Substitutions in a nanobody designed against the copper chaperone CopZ

The nanobody covers a face of Hydrotalea CopZ formed mainly by β-strands, together with adjoining loops and helical residues. This surface mixes small serine and threonine side chains with hydrophobic patches and a few charges. All structures and outcomes described here come from computation, and none reflects a measured affinity.

Target sequence: MLTSFDTRVQNIKCSGCVNTIEKNIGAMPGVQHVSVSQATGMVSITGVGLNPKELKEKLAALGYPPEEENNLFKKLKTSIQCAFKQ

Starting nanobody sequence: EVQLLESGGGEVQPGGSLRLSCAASGFTFSSYPMHWYRQAPGKQREWVSTIFLDGSTNYASSVKGRFTISRDNAKNTLYLQMSSLRAEDTAVYYCAKPQTGLLGRVSDLYWGQGTLVTVKP

Predicted starting complex, target first:
């Protein structure tokens, strides 16, 4: 049945990043849909037979590594810009 | 107890509008992303729209520009404003949330019972 994998990823800086995540994750087996919030880095993936390890590895390989489990409320936004700053 | 109760469905002519509501209870509504899905007879349940905790939204290409998802955290209610309805929008519409608020894990979805939208030709 349909399930959800929700995570927060790092390094989403612009709309091009969102499109890259949606296209590449959306092509993985079992994925029906990918939603991305550019402002917060939230990624919601739905589908059948989702493999969380493969999803995390693919996101990281694209340059958008997920935050670790149980670290979701740490508000680390120092890399929120598309270009390096601070 | 978690409850999701959809309402607002009905019959409408092509080009018409409907507003769906999903009353939520039994969980911290503001802490979850919320989704609308739909299922036409004989077809798989398909994603329609998502709204995140910060109010940002995404839409299926088939409904973009015609449907608007919104939420009212004070009323624990999710909405779907549908306009320019077409025959292919005929379906049972469901609201959904992840069963857990834990990130980085696969979660079953919690579903409402659905509300029927019929667009008559």
């Amino acid at each position: 049945m349909l399930t959800s994998f929700d995570t927060r990823v790092q390094n989403i800086k612009c709309s091009g990043c969102v499109n890259t995540i949606e296209k590449n994750i959306g092509a993985m087996p079992g994925v029906q849909h990918v939603s991305v919030s550019q402002a917060t880095g939230m990624v919601s993936i739905t589908g059948v037979g989702l493999n969380p390890k493969e999803l995390k590895e693919k996101l990281a390989a694209l340059g958008y590594p997920p935050e670790e489990e149980n670290n979701l409320f740490k508000k680390l936004k120092t890399s929120i810009q598309c270009a390096f700053k601070q | 107890e978690v409850q999701l109760l959809e309402s607002g469905g009905g019959e409408v002519q092509p080009g018409g509008s409907l507003r769906l509501s999903c009353a939520a209870s039994g969980f911290t509504f503001s802490s979850y992303p919320m989704h609308w899905y739909r299922q036409a007879p004989g077809k798989q349940r398909e994603w329609v729209s998502t709204i995140f905790l910060d109010g940002s939204t995404n839409y299926a290409s088939s409904v973009k520009g015609r449907f608007t998802i919104s939420r009212d955290n004070a009323k624990n209610t999710l909405y779907l404003q549908m306009s320019s309805l077409r025959a292919e929008d005929t379906a049972v519409y469901y609201c959904a949330k992840p069963q857990t608020g834990l990130l980085g894990r696969v979660s079953d979805l919690y579903w409402g019972q659905g509300t029927l939208v019929t667009v008559k030709p």

Residues are numbered sequentially along each chain, without an antibody numbering scheme. In the starting model, the nanobody's CDR2 lies over CopZ Ser35, Ser37 and Met42. CDR3 runs beside the first strand of CopZ and forms backbone hydrogen bonds with its Ser4 and Asp6, while aromatic framework residues meet CopZ Leu2 and His33. Every substitution is in the nanobody. Each mutant is made from and compared with the template, the best design so far, and its substitutions are carried forward only if it improves on that design.

G101S/S107T is predicted to stabilize the complex and becomes the template. In CDR3, Thr107 keeps the backbone hydrogen bond that serine makes with CopZ Ser4. Ser101 lacks the glycine's marginal contact with CopZ Leu72, and nanobody Leu109 loses its packing on CopZ Thr3. Threonine may favor the extended backbone needed for strand pairing, but the contacts themselves do not explain the gain.

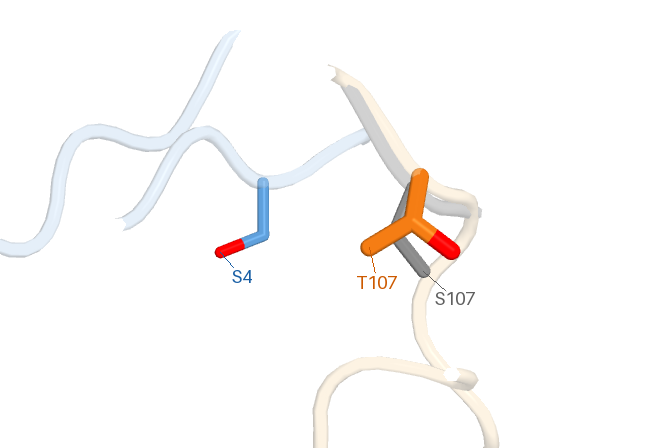
S107T beside CopZ Ser4, with the old side chain in gray, the new one in orange and target residues in blue. The close-ups each come from a single predicted structure, whose polar contacts are dashed; the text follows the consensus of the predictions, so the two can differ.

With S31G/P33I, the modelled interface improves, and both CDR1 substitutions enter the template. Proline at position 33 only grazes CopZ Asp6, whereas isoleucine packs against it, plausibly because its branched side chain reaches farther. Position 31 makes no persistent contact as either residue. Ile33 is thus the likelier contributor, although the pair does not isolate it.

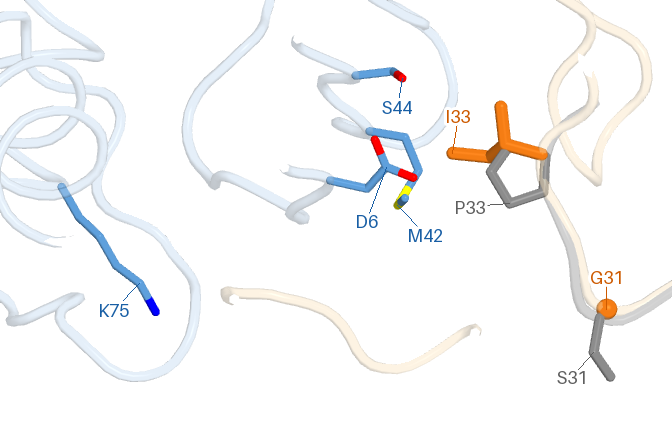
P33I and S31G, shown with CopZ Asp6, Met42, Ser44 and Lys75.

G104L/V106H is predicted to destabilize the complex greatly. In CDR3, Leu104 retains the backbone bond to CopZ Asp6 and adds packing on its Thr7, Lys56, Pro66 and Glu68, but loses the glycine's backbone hydrogen bond to Lys56. Val106 normally rests among CopZ Thr3, Phe5, Leu50 and Pro52; histidine gains a hydrogen bond to Thr3 and gives up Phe5. A polar ring probably suits this largely hydrophobic site poorly.

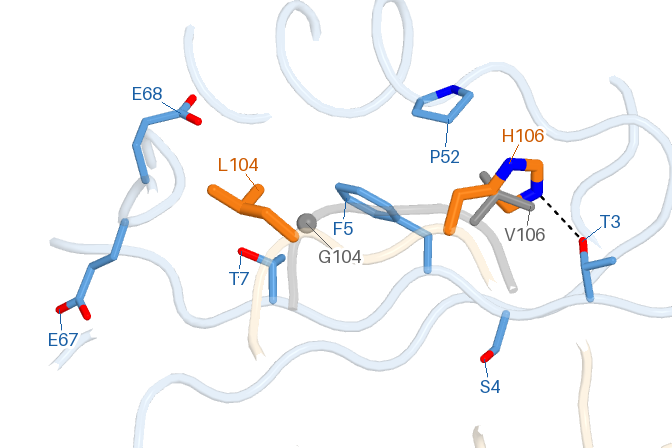
G104L and V106H among CopZ residues including Thr3, Phe5, Thr7, Pro52 and Glu68.

In the D54T/L103R mutant, the modelled interface deteriorates. Threonine at CDR2 position 54 lies against CopZ Thr40, as aspartate does. In CDR3, Leu103 covers CopZ Asp6, Thr7 and Met42, while arginine loses Thr7 and forms no salt bridge with Asp6. The new charge appears to bring no compensating interaction.

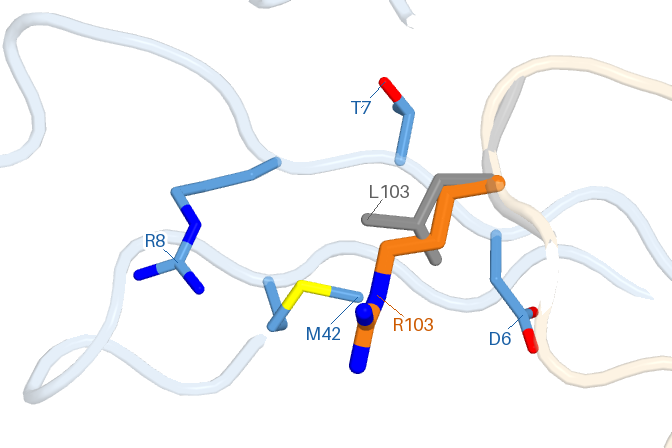
L103R with CopZ Asp6, Thr7, Arg8 and Met42.

The D54T/L103V pair is predicted to destabilize the complex. Thr54 again preserves the contact with CopZ Thr40, but the shorter Val103 reaches only CopZ Asp6, releasing Thr7 and Met42. This suggests that leucine's length and shape matter. Because this mutant and the preceding one share D54T, however, removal of the aspartate could contribute to both results.

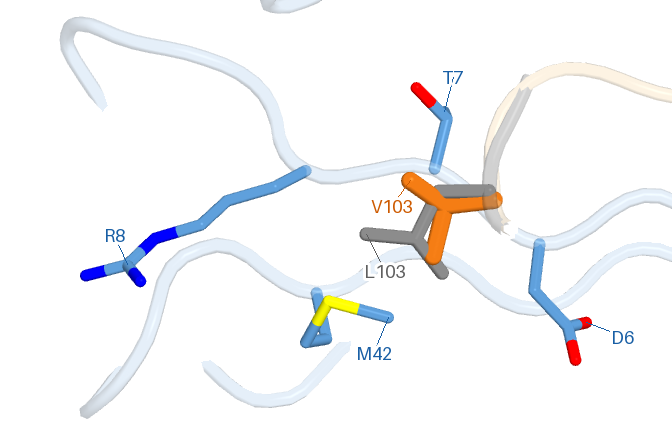
L103V with CopZ Asp6, Thr7, Arg8 and Met42.

F52N/D108E causes the modelled interface to deteriorate. The ring of CDR2 Phe52 spreads across CopZ Ser35, Val36, Ser37, Met42 and Ser44, whereas the small, polar asparagine merely brushes Ser35 and Ser37. Either acidic residue at CDR3 position 108 stays at the fringe of CopZ Leu2 and Thr3. Nanobody Pro98 gains packing on CopZ Ser4, apparently too little to offset the missing ring.

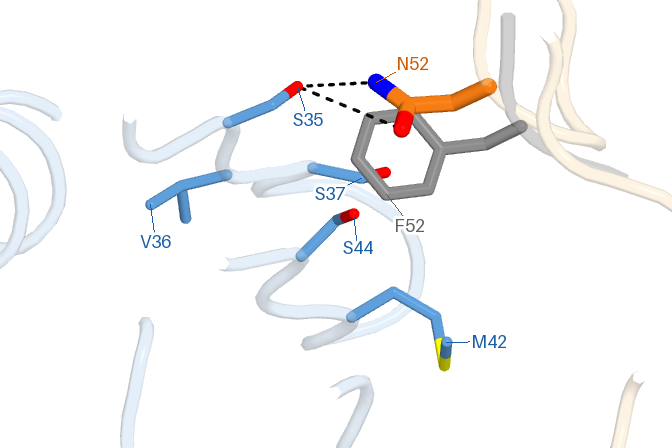
F52N over CopZ Ser35, Val36, Ser37, Met42 and Ser44.

S56N/R105Q is predicted to destabilize the complex strongly. CDR2 Ser56 forms a hydrogen bond with CopZ Ser37, which asparagine replaces with glancing contacts to Ser37 and Gln38. The short hydroxyl side chain may be better placed for this bond. CDR3 position 105 hardly engages CopZ Ser4, Phe5 and Asp6 before or after, although an effect of its lost charge cannot be excluded.

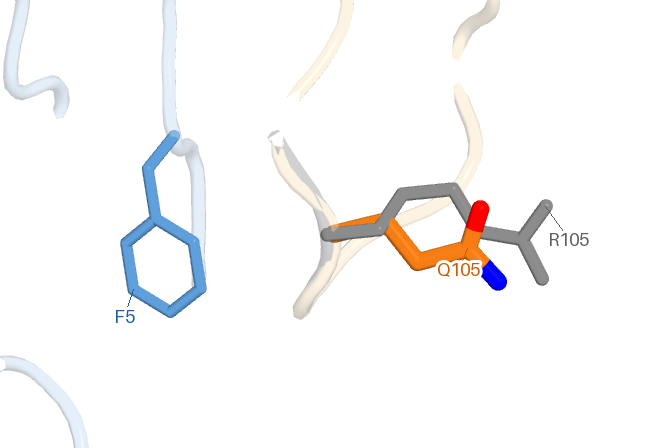
R105Q near CopZ Phe5.

On introducing F52N/L103G, the modelled interface deteriorates severely. No reliable arrangement of the two proteins emerges, so new contacts cannot be assigned. In the template, nanobody Phe52 and Leu103 converge on CopZ Met42 from different loops, and removing both side chains plausibly strips away the interface's hydrophobic center.

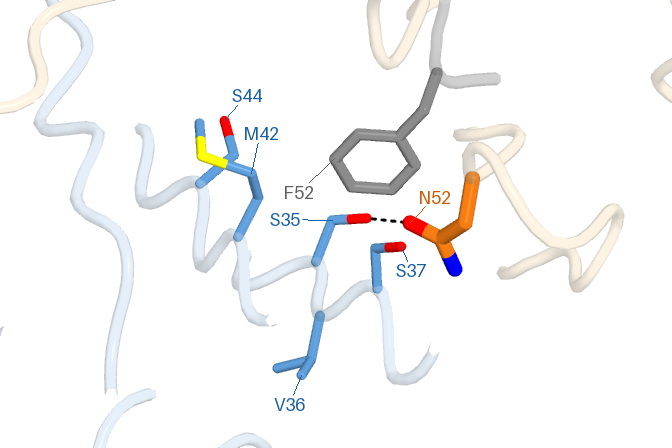
F52N, shown with CopZ Ser35, Val36, Ser37, Met42 and Ser44.

For F52M/L109V, the prediction is a large destabilization of the complex. Met52 preserves most of the phenylalanine's footprint but misses CopZ Ser44. In CDR3, Leu109 lies along CopZ Leu2, Thr3 and Ser4; valine loses Ser4 while adding a backbone hydrogen bond with Leu2. Framework Arg45 also loses its backbone bond to CopZ Gln32. Both replacements are hydrophobic, which suggests that shape matters as well as polarity.

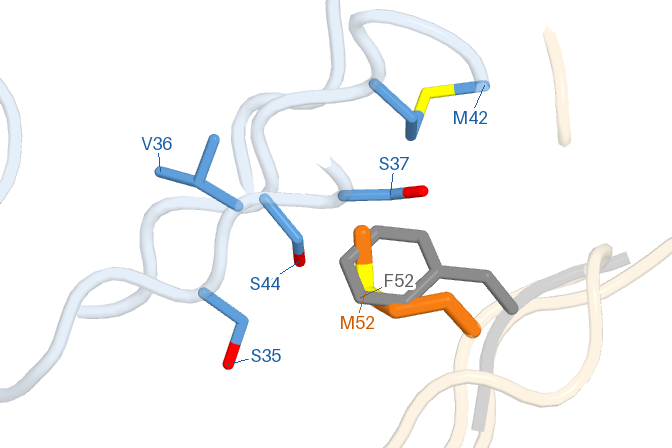
F52M over CopZ Ser35, Val36, Ser37, Met42 and Ser44.

With L103K/L109K, the modelled interface deteriorates sharply. Lys103 makes a backbone hydrogen bond with CopZ Asp6 but none of the leucine's packing. Lys109 contacts and hydrogen bonds to CopZ Ser4 and Thr46, leaving Leu2 and Thr3, and nanobody Leu53 now meets CopZ Met42. The added polar bonds seem a poor exchange for nonpolar packing, perhaps because lysine is costly to draw out of water.

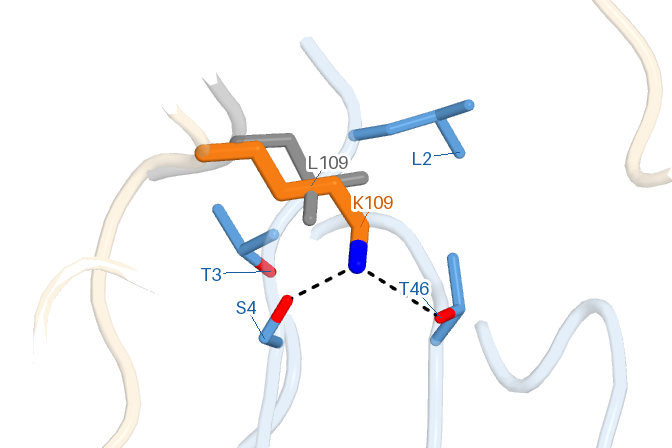
L109K with CopZ Leu2, Thr3, Ser4 and Thr46.

F52P/N58H is predicted to destabilize the complex substantially. Nanobody Pro52 holds none of the contacts made by phenylalanine. His58 rests on CopZ Ser35 as asparagine does, but nanobody Thr50 no longer packs there. Besides removing the aromatic surface, proline restricts the backbone and may distort CDR2.

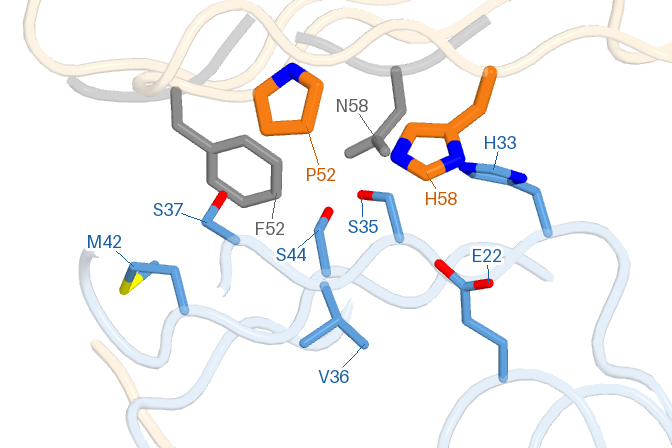
N58H and F52P among CopZ residues including Glu22, His33, Ser35, Ser37 and Met42.

The I33L/G104I mutant shows a large deterioration of the modelled interface. Although an isomer of isoleucine, Leu33 trades packing on CopZ Asp6 for faint contacts with Asp6, Met42 and Ser44. Ile104 keeps the backbone bond to CopZ Asp6 and reaches its Phe5 and Glu68, but loses the bond to Lys56. Leucine at position 104 loses the same bond, suggesting that it depends on a geometry that glycine permits.

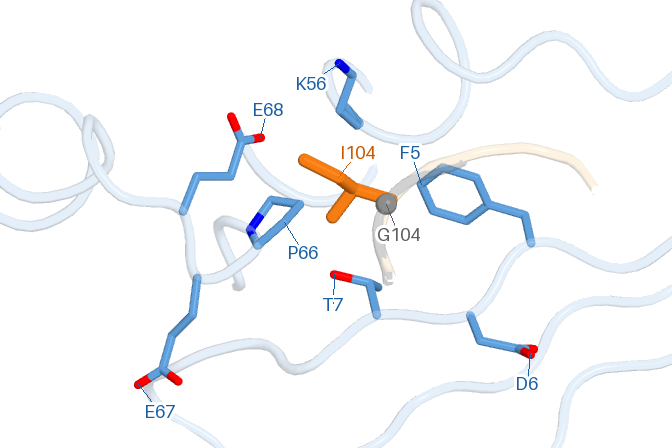
G104I among CopZ residues including Phe5, Asp6, Lys56 and Glu68.

I33P/V106I is predicted to destabilize the complex. Restoring proline in CDR1 reduces the packing on CopZ Asp6 to a light touch. Ile106 meets the same CopZ residues as valine, namely Thr3, Phe5, Leu50 and Pro52. The contacts therefore point toward position 33, though the extra bulk at position 106 could also carry a cost.

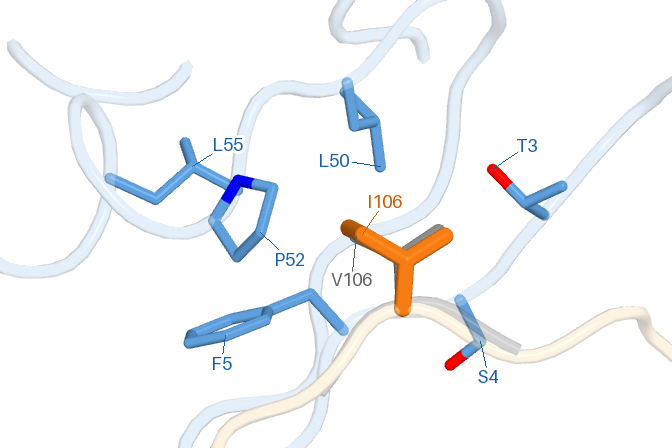
V106I among CopZ residues including Thr3, Phe5, Leu50 and Pro52.

After F52W/L109T, the modelled interface deteriorates greatly. Trp52 covers everything that phenylalanine does and adds CopZ Val43, but nanobody Thr50 loses its packing on CopZ Ser35. Thr109 forms a backbone bond with CopZ Leu2 while surrendering the leucine's packing along that end of the target. Either this loss or crowding by the larger ring could account for the result.

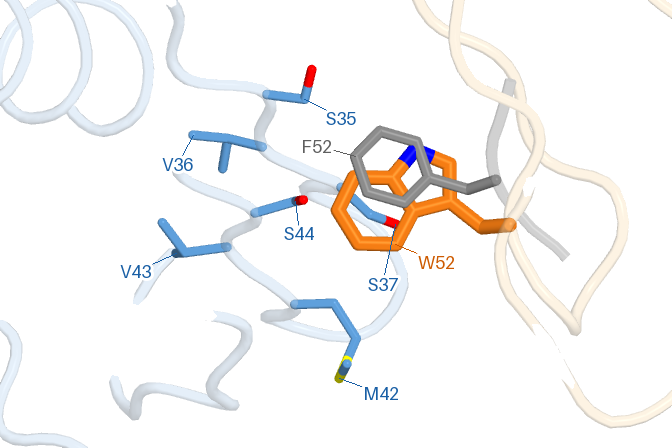
F52W over CopZ Ser35, Val36, Ser37, Met42, Val43 and Ser44.

D54K/V106Y is predicted to destabilize the complex severely. Lys54 still lies against CopZ Thr40, so its contacts reveal no effect of the charge reversal. Tyr106 behaves like histidine at this position, hydrogen bonding to CopZ Thr3 and retaining Leu50 and Pro52 while losing Phe5. A large ring may be unable to settle where the compact valine sits.

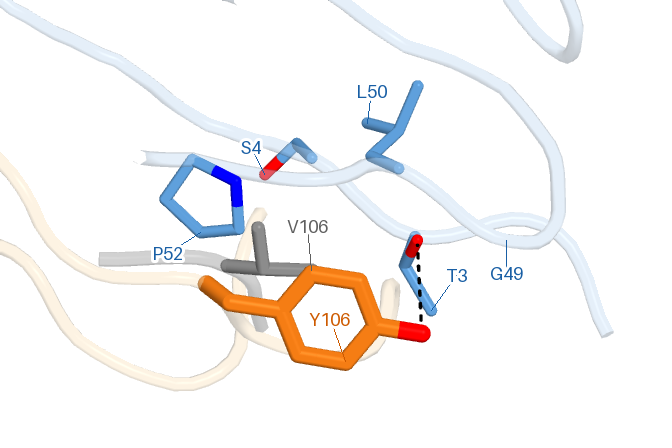
V106Y with CopZ Thr3, Ser4, Gly49, Leu50 and Pro52, with the old nanobody laid onto the new pose.

With G31S/L53S, the modelled interface improves, and this mutant becomes the template, restoring the original Ser31. Neither position has a lasting target contact before or after. Elsewhere in CDR2, Asp54 gains a hydrogen bond to CopZ Thr40, and Ser56 gains packing on CopZ Ser37. A small polar residue at position 53 may let the loop settle more closely, although its effect is not separated from that of G31S.

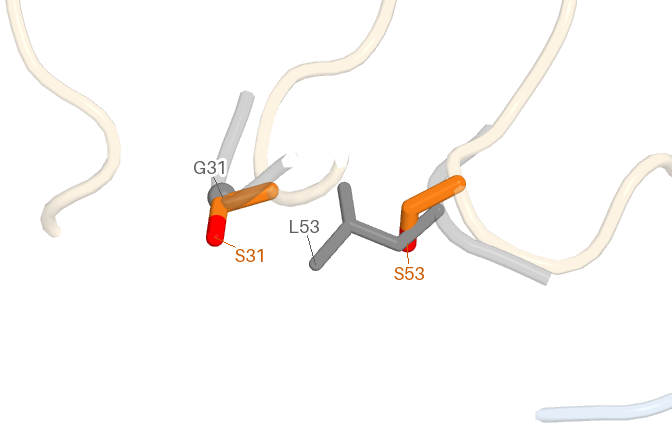
L53S and G31S, with no CopZ residue close enough to be drawn.

F52L/V106T is predicted to destabilize the complex. Nanobody Leu52 retains only CopZ Ser37 and Met42 from the phenylalanine's broad footprint. Thr106 resembles valine in shape and keeps CopZ Phe5, Leu50 and Pro52, but loses Thr3 and brings a hydroxyl into nonpolar surroundings. Framework Trp47 also loses a hydrogen bond to CopZ His33. Thinner packing at either substituted site is a plausible cause.

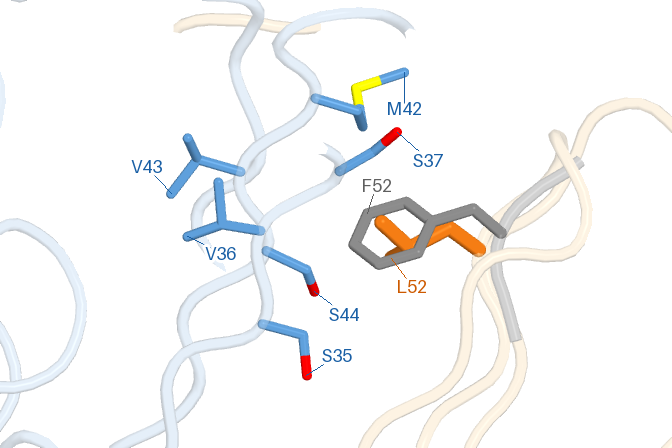
F52L over CopZ Ser35, Val36, Ser37, Met42, Val43 and Ser44.

In the I33K/R105S mutant, the modelled interface deteriorates. Lys33 keeps the packing that isoleucine now makes on CopZ Asp6 and Ser44, adding a salt bridge to Asp6 and hydrogen bonds to Ser4 and Ser44. In CDR3, position 105 remains peripheral and Thr107 gains packing on CopZ Ser4. However, nanobody Trp47 loses its bond to CopZ His33, and nanobody Thr50 its packing on CopZ Ser35. These losses, burial of the lysine or removal of Arg105 may outweigh the new bonds.

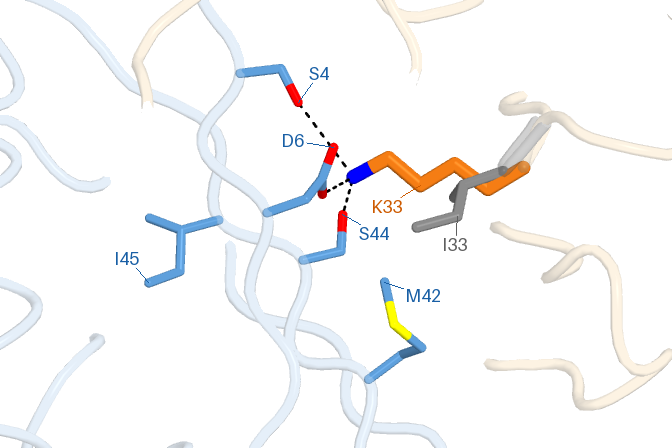
I33K with CopZ Ser4, Asp6, Met42, Ser44 and Ile45.

I33P/L102G is predicted to destabilize the complex strongly. The nanobody adopts a different pose, in which position 33 leaves CopZ Asp6 and Ser44 for Lys23, Asn24 and Ala27. CDR3 position 102 has no sustained target contact as leucine or glycine. Added loop flexibility, combined with the loss of nanobody Ile33, may undermine the original arrangement.

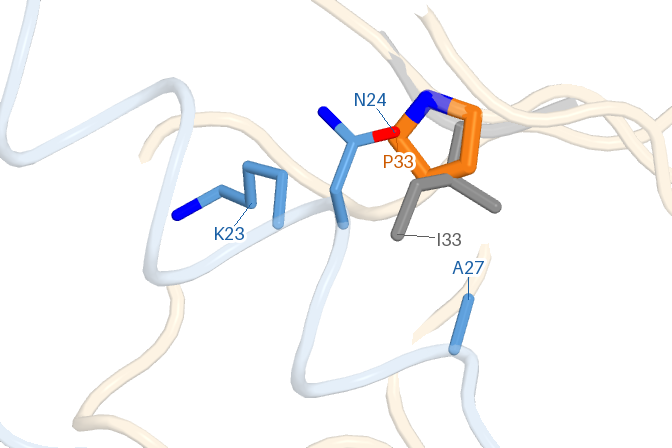
I33P with CopZ Lys23, Asn24 and Ala27, with the old nanobody laid onto the new pose.

The best design overall is the template produced by G31S/L53S, which differs from the starting nanobody by P33I/L53S/G101S/S107T. Its modelled interface is greatly improved over the start and is predicted with moderate confidence.

Final nanobody sequence: EVQLLESGGGEVQPGGSLRLSCAASGFTFSSYIMHWYRQAPGKQREWVSTIFSDGSTNYASSVKGRFTISRDNAKNTLYLQMSSLRAEDTAVYYCAKPQTSLLGRVTDLYWGQGTLVTVKP

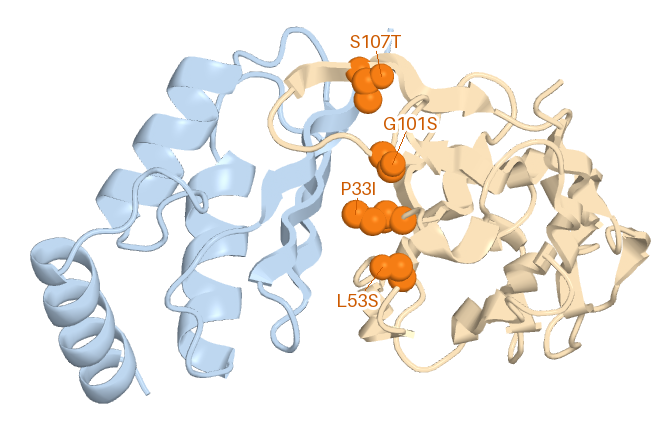
The whole final complex, with CopZ in pale blue, the nanobody in pale orange and side chains that differ from the start as orange spheres.

Because the substitutions come in pairs, preferences at single positions remain inferences. The predictions favor closely fitted hydrophobic side chains on the nanobody: Phe52 across the CopZ strands around Ser35 and Met42, Leu103 over CopZ Asp6, Thr7 and Met42, and Ile33 against CopZ Asp6 and Ser44. They also favor a compact Val106 beside CopZ Phe5, Leu50 and Pro52, and Leu109 on CopZ Leu2 and Ser4. Framework Tyr37, Trp47 and Trp111, which are not varied, complete the packing around CopZ Leu2 and His33.

Around this core, the favored design pairs the backbone of Gly104 and Thr107 with the first CopZ strand. It also offers short polar side chains, Asp54 and Ser56, to the CopZ surface at Ser37 and Thr40, with a small serine nearby at nanobody position 53. The predictions disfavor mutants that replace Phe52, add bulk at position 104, place large rings at position 106, or put shorter or charged residues at positions 103 and 109. On this surface, extra hydrogen bonds are not predicted to make up for lost packing.